Tuning a two-helix minibinder against a phage NinX protein

The surface this binder covered lay on a NinX family phage protein from Burkholderiales, possibly a single domain of it. It combined a few strands, carrying both oily and acidic side chains, with the neighboring loops. None of what follows was tested at the bench: the structures and outcomes are all model predictions.

The target sequence: MKVSELEGAELDAWVAKAHGMVSMEYPIAKGKPLTQFWGYDKREGVHAGPRVAVDKFKPSADWSWGGPIIEREKIWLSDEDDSWIASCPPHVDTGTGRDLIQTGKSPLVAAMRAYVASKYGEEVPND

The 64-residue starting binder: SVRAEYDQVERDMEDLERIVADVRKAIRRSSGADRAREEARMRESLREHKTMLKEYERLERALQ

Backbone model:
């Protein structure tokens, strides 16, 4: 799937994965559906990090989640007539690279697409 | 040919993406008027990339 086509919950999920999170499920009460959240796998000795409910982690729509990513990754944003353009620095593994440039209907959508592209390129794995 | 145009636009976009990376670094080490010039250069480069991407997508459809 092309990164340029990601939006909404699908985009937010790939942002979480790009950040190194995994989806986990926990029972919250007997007879109730499992609750899904983003977190880190503790069984591999990884330092326990914060977790957040999947339905509350919306960096493509919520500046409180998306803003820190933009600041940390130094994502450039530019307003153009009918869309926003974002440019994210290249992944360090390439040595010299090209900025990852994406567009979106909002600055957060453009920025989060650029962030995902900085980790996966123009297409994300689909299954 | 359509294929040749497609390949040329792809190369041009890749070159521009490298320019954007260099301009971003120049912005970080600049101040005052020099920084303002580099920031304008960044905006111009991103605008041009958007134009090239529209042409790239048109050519991609023509190749289907």
């Amino acid at each position: 799937m092309k990164v340029s086509e990601l939006e909404g919950a699908e985009l937010d999920a790939w942002v979480a994965k790009a950040h190194g999170m995994v989806s986990m499920e926990y029972p919250i009460a007997k007879g109730k559906p499992l609750t899904q959240f983003w977190g880190y796998d503790k069984r591999e000795g990884v330092h326990a990090g914060p977790r957040v409910a999947v339905d509350k982690f919306k960096p493509s729509a919520d500046w409180s989640w998306g803003g820190p990513i933009i600041e940390r990754e130094k994502i450039w944003l530019s307003d153009e007539d009918d869309s926003w353009i974002a440019s994210c620095p290249p992944h360090v593994d390439t040595g010299t690279g090209r900025d990852l440039i994406q567009t979106g209907k909002s600055p957060l959508v453009a920025a989060m697409r650029a962030y995902v592209a900085s980790k996966y390129g123009e297409e994300v794995p689909n299954d | 040919s359509v294929r040749a145009e497609y390949d040329q636009v792809e190369r041009d976009m890749e070159d521009l993406e490298r320019i954007v990376a260099d301009v971003r670094k120049a912005i970080r080490r600049s101040s005052g008027a020099d920084r303002a010039r580099e920031e304008a250069r960044m905006r111009e480069s991103l605008r041009e990339h958007k134009t090239m991407l529209k042409e790239y997508e048109r050519l991609e459809r023509a190749l289907q």

The target's strands presented Trp76, Glu80 and Ile85, while one of its loops supplied Arg98, Asp99 and Ile101. The binder's first helix ran along that loop, and its second lay mostly over the strands. Each mutant was built on the best design so far, the current lead, and compared with it.

Mutant 1 changed glutamate 17 to leucine, glutamate 39 to aspartate, arginine 47 to alanine and lysine 50 to proline. Taken as a whole, it was predicted to bind far less tightly than the current lead. No reliable complex emerged. The binder's Glu17, Arg47 and Lys50 had formed salt bridges with the target's Arg98, Glu80 and Asp82, respectively. None of their replacements carried a charge, and proline tends to break helices, so there were several suspects.

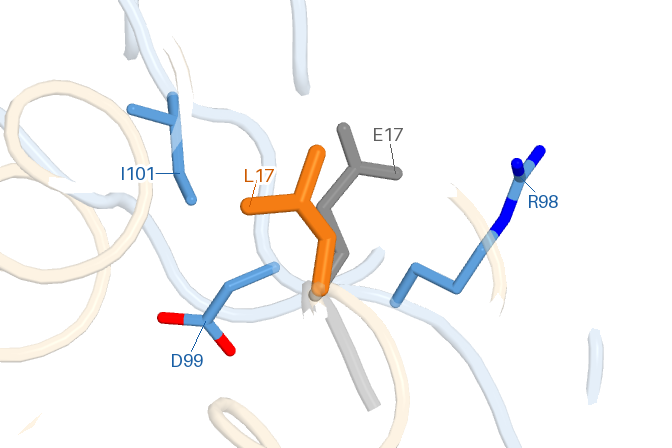
Glutamate 17 to leucine, overlaid on the earlier pose, with the old side chain gray, the new one orange and target Arg98, Asp99 and Ile101 blue. In every panel, a dashed line is a polar contact in that particular model; the description keeps to bonds found in a majority of the models.

Mutant 2, with arginine 18 to glycine, arginine 24 to glutamine, isoleucine 27 to leucine and glutamate 39 to arginine, lost a great deal of predicted affinity. Its placement on the target was uncertain. Glutamine could not reproduce the salt bridge from binder Arg24 to target Asp99, and glycine may have loosened the first helix. The other two mutations altered residues resting on target Trp76.

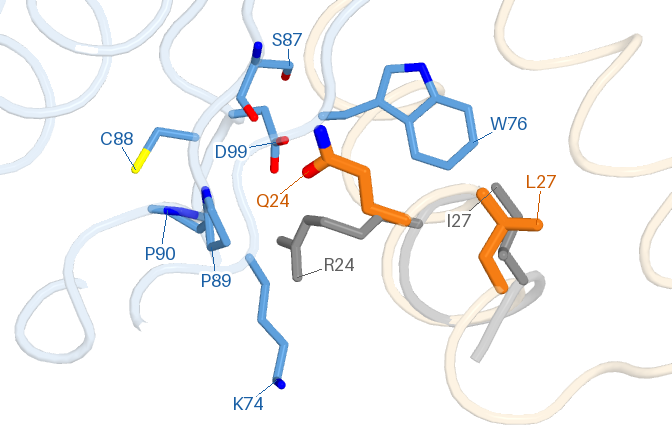
Arginine 24 to glutamine and isoleucine 27 to leucine, overlaid on the earlier pose near target Trp76, Pro89 and Asp99.

Mutant 3 combined arginine 24 to glutamine, leucine 46 to glutamate, arginine 47 to tyrosine and glutamate 60 to asparagine. The takeaway was that modelled binding deteriorated sharply. The binder's Leu46 had nestled among the target's Trp76, Ile85 and Ile101, an oily spot where a charge would probably be costly. The other three mutations each removed a salt-bridging side chain, and no convincing pose remained to apportion the blame.

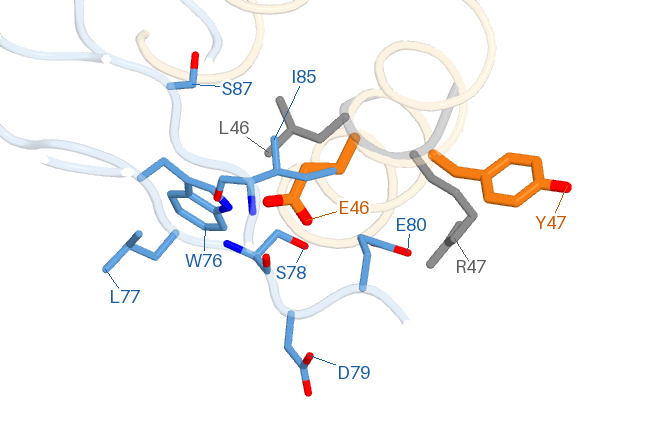
Leucine 46 to glutamate and arginine 47 to tyrosine, overlaid on the earlier pose near target Trp76, Glu80 and Ile85.

Mutant 4 paired isoleucine 27 to methionine with glutamate 39 to valine, and was expected to bind much more weakly than the current lead. Both original residues had leaned on the target's Trp76, one from each helix, and the mutant could not be placed with confidence. Both replacements were hydrophobic, which suggested that oiliness alone did not satisfy this ring.

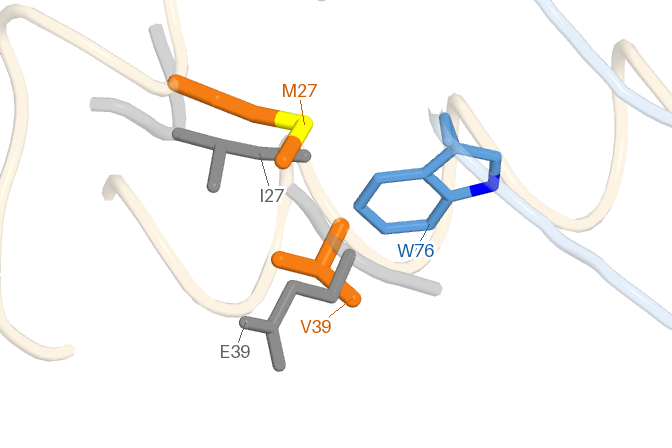
Isoleucine 27 to methionine and glutamate 39 to valine, beside target Trp76.

Mutant 5, valine 2 to isoleucine, kept about the same predicted affinity. Neither side chain made lasting contact with the target from this spot at the start of the first helix. The mutation was set aside.

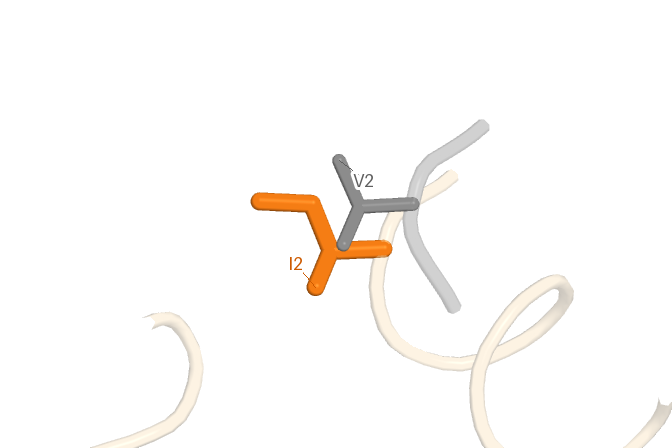
Valine 2 to isoleucine, with no target residue near enough to draw.

Mutant 6 changed glutamate 14 to aspartate and leucine 46 to isoleucine. Computed binding fell steeply, and no dependable pose was found. Both swaps looked mild, but aspartate shortened a side chain that had paired with target Arg98. Isoleucine branches closer to the backbone than leucine and may have fitted poorly among target Trp76, Ile85 and Ile101.

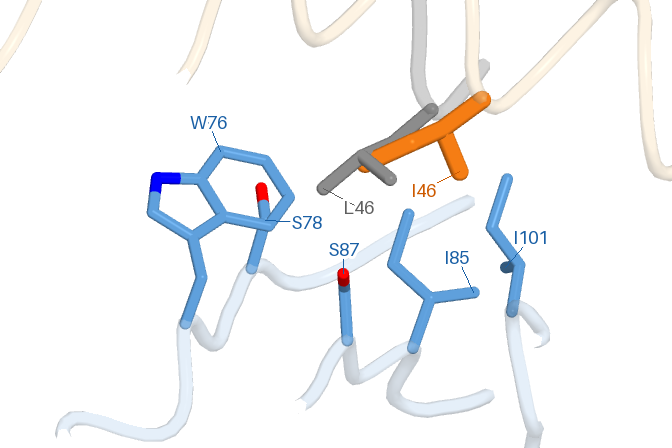
Leucine 46 to isoleucine, among target Trp76, Ile85 and Ile101.

Mutant 7 carried glutamate 14 to arginine, alanine 21 to glutamate, lysine 50 to tyrosine and glutamate 60 to aspartate. It was predicted to hold the target far less tightly than the current lead. With no trustworthy complex, the causes could only be inferred. In the old pose, binder Arg14 would face target Arg98 and binder Glu21 would approach target Asp99, both like-charge pairings. Tyrosine also could not keep the salt bridge to target Asp82.

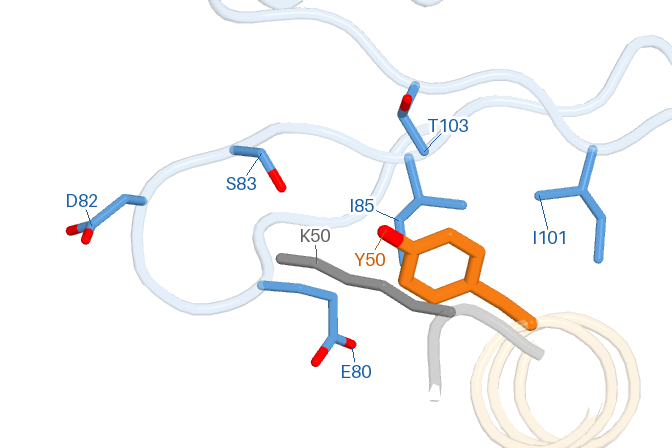
Lysine 50 to tyrosine, near target Glu80, Asp82, Ser83 and Ile85.

Mutant 8, histidine 49 to phenylalanine, gained predicted affinity. The histidine on the second helix had packed against the target's Ile101, whereas phenylalanine reached both Ile101 and Ile85. A nonpolar ring plausibly suited these two isoleucines better. The binder's Glu17 also settled against target Asp99 and Leu100 and gained a hydrogen bond to the Ile101 backbone, although binder Glu14 and Glu60 lost their salt bridges. This became the current lead.

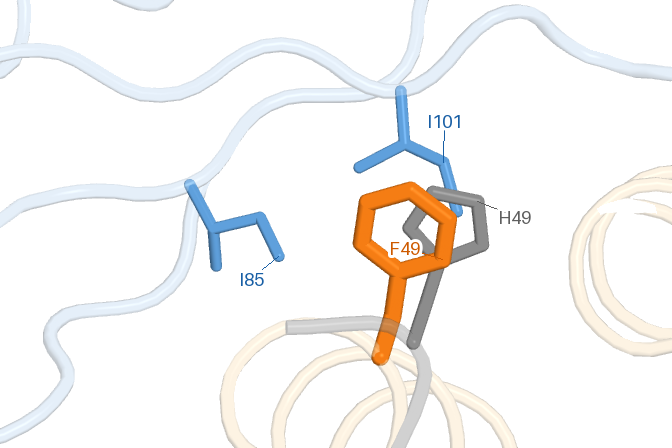
Histidine 49 to phenylalanine, beside target Ile85 and Ile101.

Mutant 9 joined valine 20 to alanine with arginine 43 to lysine, and modelled binding deteriorated. The binder's Val20 had sat against target Asp99 and Ile101, which the smaller alanine only grazed. Position 43 made just glancing contact with either side chain, and binder Arg47 lost its salt bridge to target Glu80. Thinner packing at position 20 was a plausible cause.

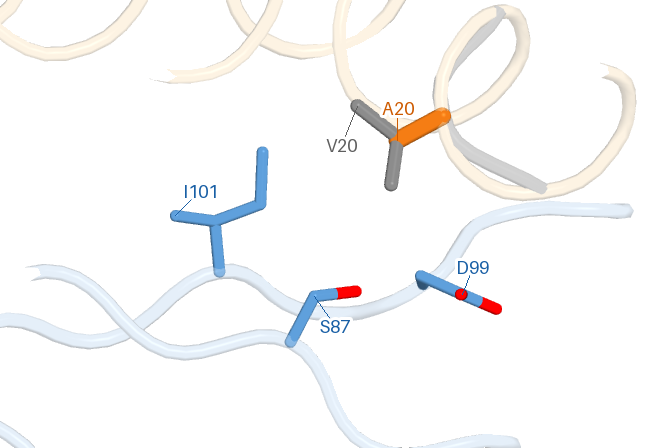
Valine 20 to alanine, near target Ser87, Asp99 and Ile101.

Mutant 10, glutamate 10 to lysine, was expected to bind about as tightly as the current lead. Neither residue engaged the target consistently from this part of the first helix, which probably explained why reversing the charge mattered so little. The lead was unchanged.

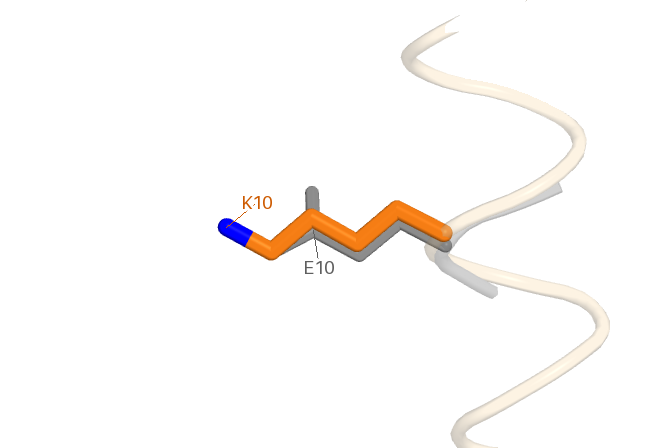
Glutamate 10 to lysine, with no target residue in drawing range.

Mutant 11, lysine 50 to alanine with methionine 52 to lysine, gained affinity in the model. In the lead, binder Lys50 had a salt bridge to target Asp82 and hydrogen bonds to Ser83 and the Glu80 backbone. Alanine gave these up and simply packed on target Glu80 and Ile85. Binder Leu46 picked up target Ser78, while binder Arg47 let go of Glu80. A small residue may have let the helix seat better, but position 52, though out of contact, could also have contributed. Both mutations were carried forward.

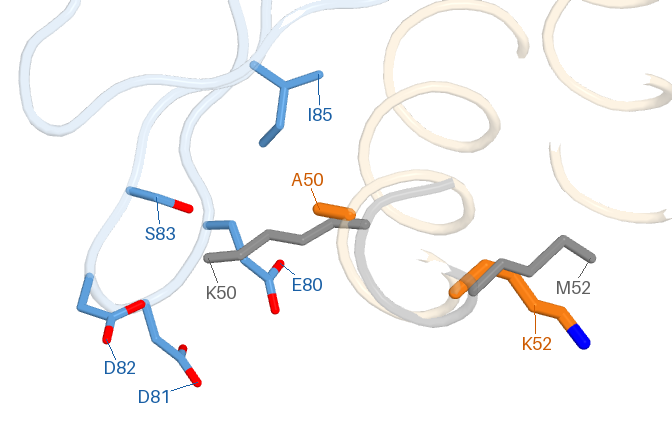
Lysine 50 to alanine and methionine 52 to lysine, with target Glu80, Asp82, Ser83 and Ile85.

Mutant 12 made one change, glutamate 17 to aspartate, and predicted binding deteriorated drastically. The binder's Glu17 had lain along the target loop from Arg98 to Ile101, with a salt bridge to Arg98, a hydrogen bond to the Ile101 backbone and a backbone-to-backbone hydrogen bond with Asp99. Aspartate kept the charge but was one carbon shorter, and it gave no credible pose. Reach probably mattered, as might aspartate's poorer fit in helices.

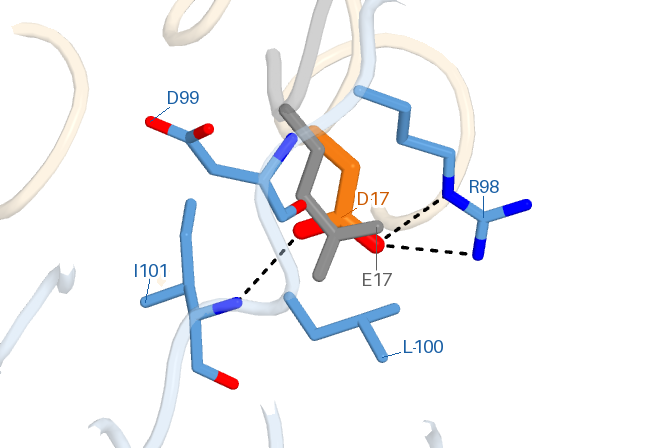
Glutamate 17 to aspartate, beside target Arg98, Asp99, Leu100 and Ile101.

Mutant 13 brought together valine 2 to isoleucine, glutamate 10 to lysine, glutamate 14 to histidine and arginine 43 to lysine. It was predicted to bind more tightly than the current lead. Where binder Glu14 had only packed on target Arg98, histidine added a hydrogen bond. Binder Lys43 and Leu46 gained contact with target Trp76, and binder Arg47 hydrogen-bonded to target Ser78. Positions 2 and 10 stayed out of contact and had been neutral earlier, making 14 and 43 the likelier contributors, though neither was tested alone. All four entered the lead.

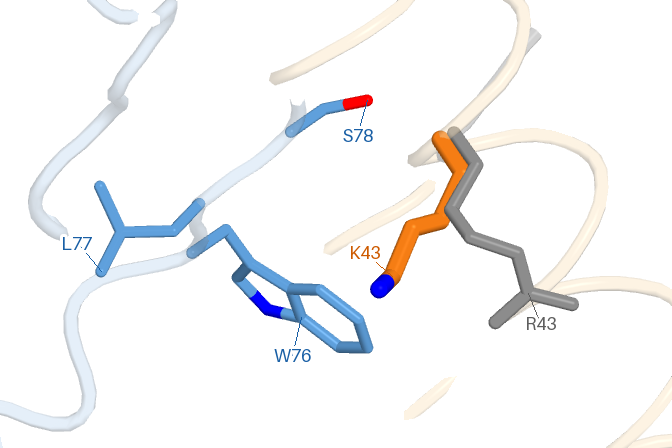
Arginine 43 to lysine, near target Trp76, Leu77 and Ser78.

Mutant 14, valine 20 to alanine with glutamate 55 to leucine, lost predicted affinity. Alanine still touched target Asp99 but no longer Ile101, and position 55 had no stable contact before or after. Binder Glu17 left target Leu100 and neared the like-charged Glu122, while the contacts from binder Lys43 to Trp76 and Arg47 to Ser78 disappeared. New polar links to target Glu122 and Lys2 apparently did not compensate. As in mutant 9, the smaller residue at 20 was the likely culprit.

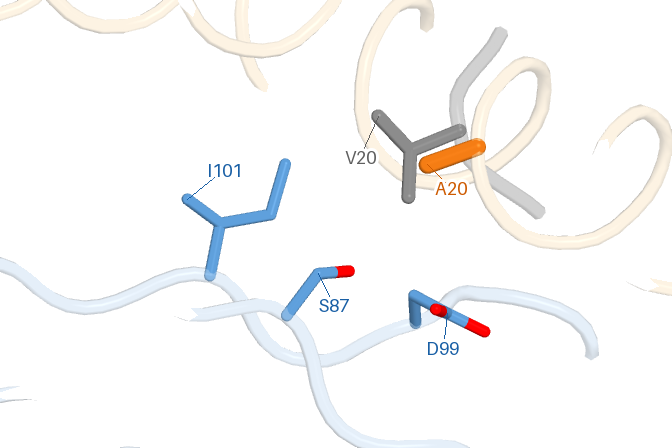
Valine 20 to alanine, shown with target Ser87, Asp99 and Ile101.

Mutant 15 changed arginine 28 to alanine, and computed binding held steady. Although next to the binder's Ile27 in sequence, this position made no persistent target contact with either residue. The mutation was not kept.

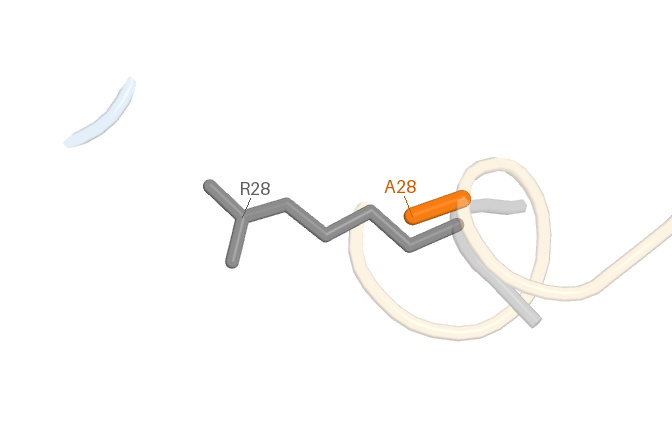
Arginine 28 to alanine, with no target residue close enough to show.

Mutant 16, alanine 21 to valine with arginine 24 to lysine, was expected to bind far less tightly than the current lead. Valine touched target Arg98 as well as Asp99. Lysine kept the salt bridge to Asp99 but traded packing on target Pro89 for a hydrogen bond to Ser87. Meanwhile binder Val20 came off Asp99, and binder Glu39 and Lys43 came off Trp76. The added bulk or lost arginine packing may have shifted the whole binder.

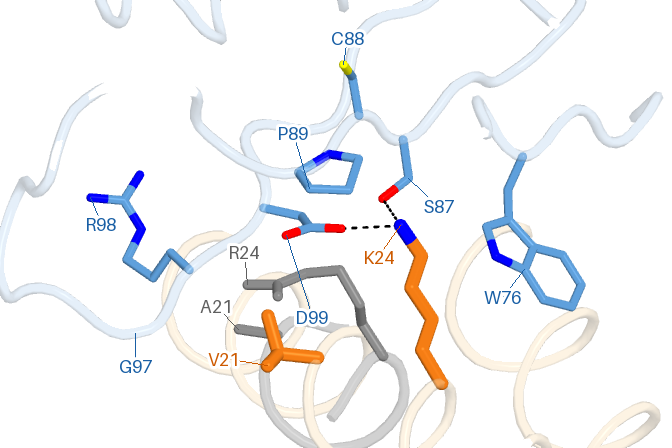
Arginine 24 to lysine and alanine 21 to valine, near target Ser87, Pro89, Arg98 and Asp99.

Mutant 17, glutamate 17 to glutamine with leucine 46 to proline, suffered a large loss of predicted affinity and had no well-defined binding position. Glutamine kept the length of binder Glu17 but lacked the charge that paired with target Arg98. Proline removed the leucine spanning target Trp76, Ser78, Ile85 and Ile101 and probably distorted the second helix. Either might have been enough.

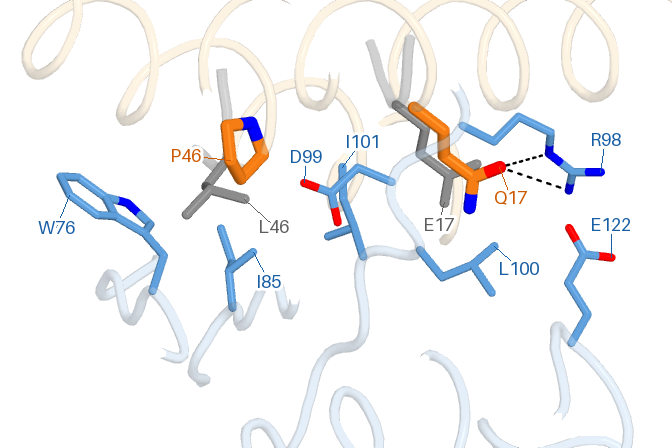
Glutamate 17 to glutamine and leucine 46 to proline, with target Trp76, Ile85, Arg98 and Ile101.

Mutant 18 combined leucine 16 to valine, arginine 18 to asparagine, leucine 46 to glutamate and lysine 54 to arginine. Modelled binding deteriorated severely, leaving no reliable pose. Binder Leu16 had only brushed target Ile101, Arg18 had rested on target Arg98, and Lys54 had paired with target Asp81. As in mutant 3, a charge in the oily site at position 46 was a strong suspect, though never isolated.

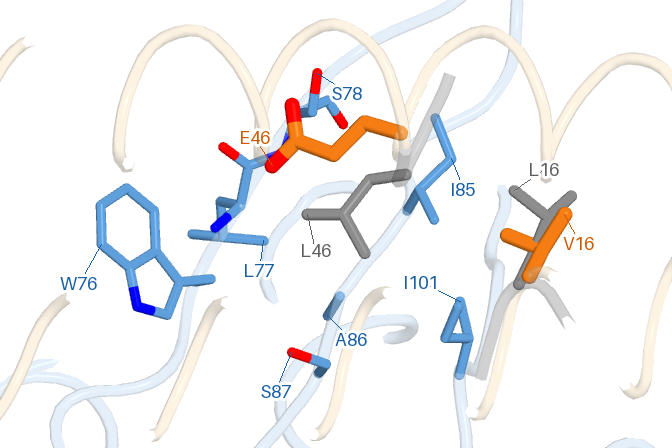
Leucine 46 to glutamate and leucine 16 to valine, overlaid on the earlier pose near target Trp76, Ile85 and Ile101.

The best design overall was mutant 13, which had a confidently modelled interface and was predicted to bind far better than the start. It carried Ile2, Lys10, His14, Lys43, Phe49, Ala50 and Lys52.

Its sequence: SIRAEYDQVKRDMHDLERIVADVRKAIRRSSGADRAREEARMKESLREFATKLKEYERLERALQ

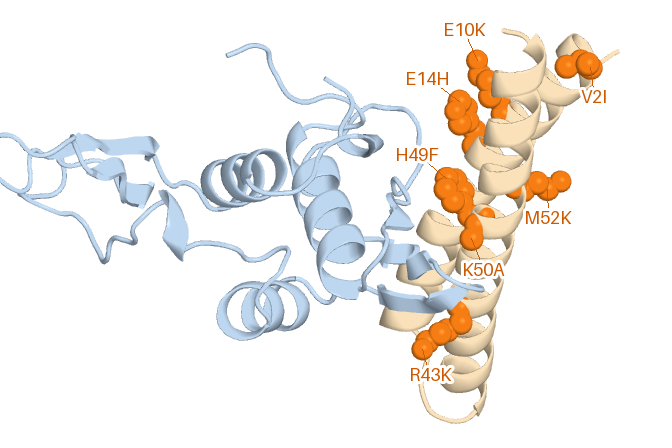
The final complex, with the target pale blue, the binder pale orange and the side chains that differ from the start as orange spheres.

Along the target's Arg98 to Ile101 loop, the predictions favored a binder with glutamate at 17, where even aspartate was not tolerated. They also favored valine over alanine at 20, and keeping a small Ala21 together with Arg24 beside target Asp99 and Pro89. Histidine at 14 supplied a hydrogen bond to target Arg98.

Over the strands, they favored nonpolar packing on target Trp76, Ile85 and Ile101, with leucine at binder position 46 and phenylalanine at 49. Binder Ile27, Glu39, Met42 and Lys43 surrounded Trp76, and a small alanine sufficed at 50. At the acidic edge, binder Arg47 and Lys54 paired with target Asp79 and Asp81, while positions 2, 10 and 28 had room to vary.

The predictions argued against helical prolines, a charge at 46 and like charges facing target Arg98 or Asp99, although these were only tried alongside other mutations. Above all, they favored preserving side-chain length and shape at the core of the interface, where even conservative swaps accompanied large losses in predicted binding.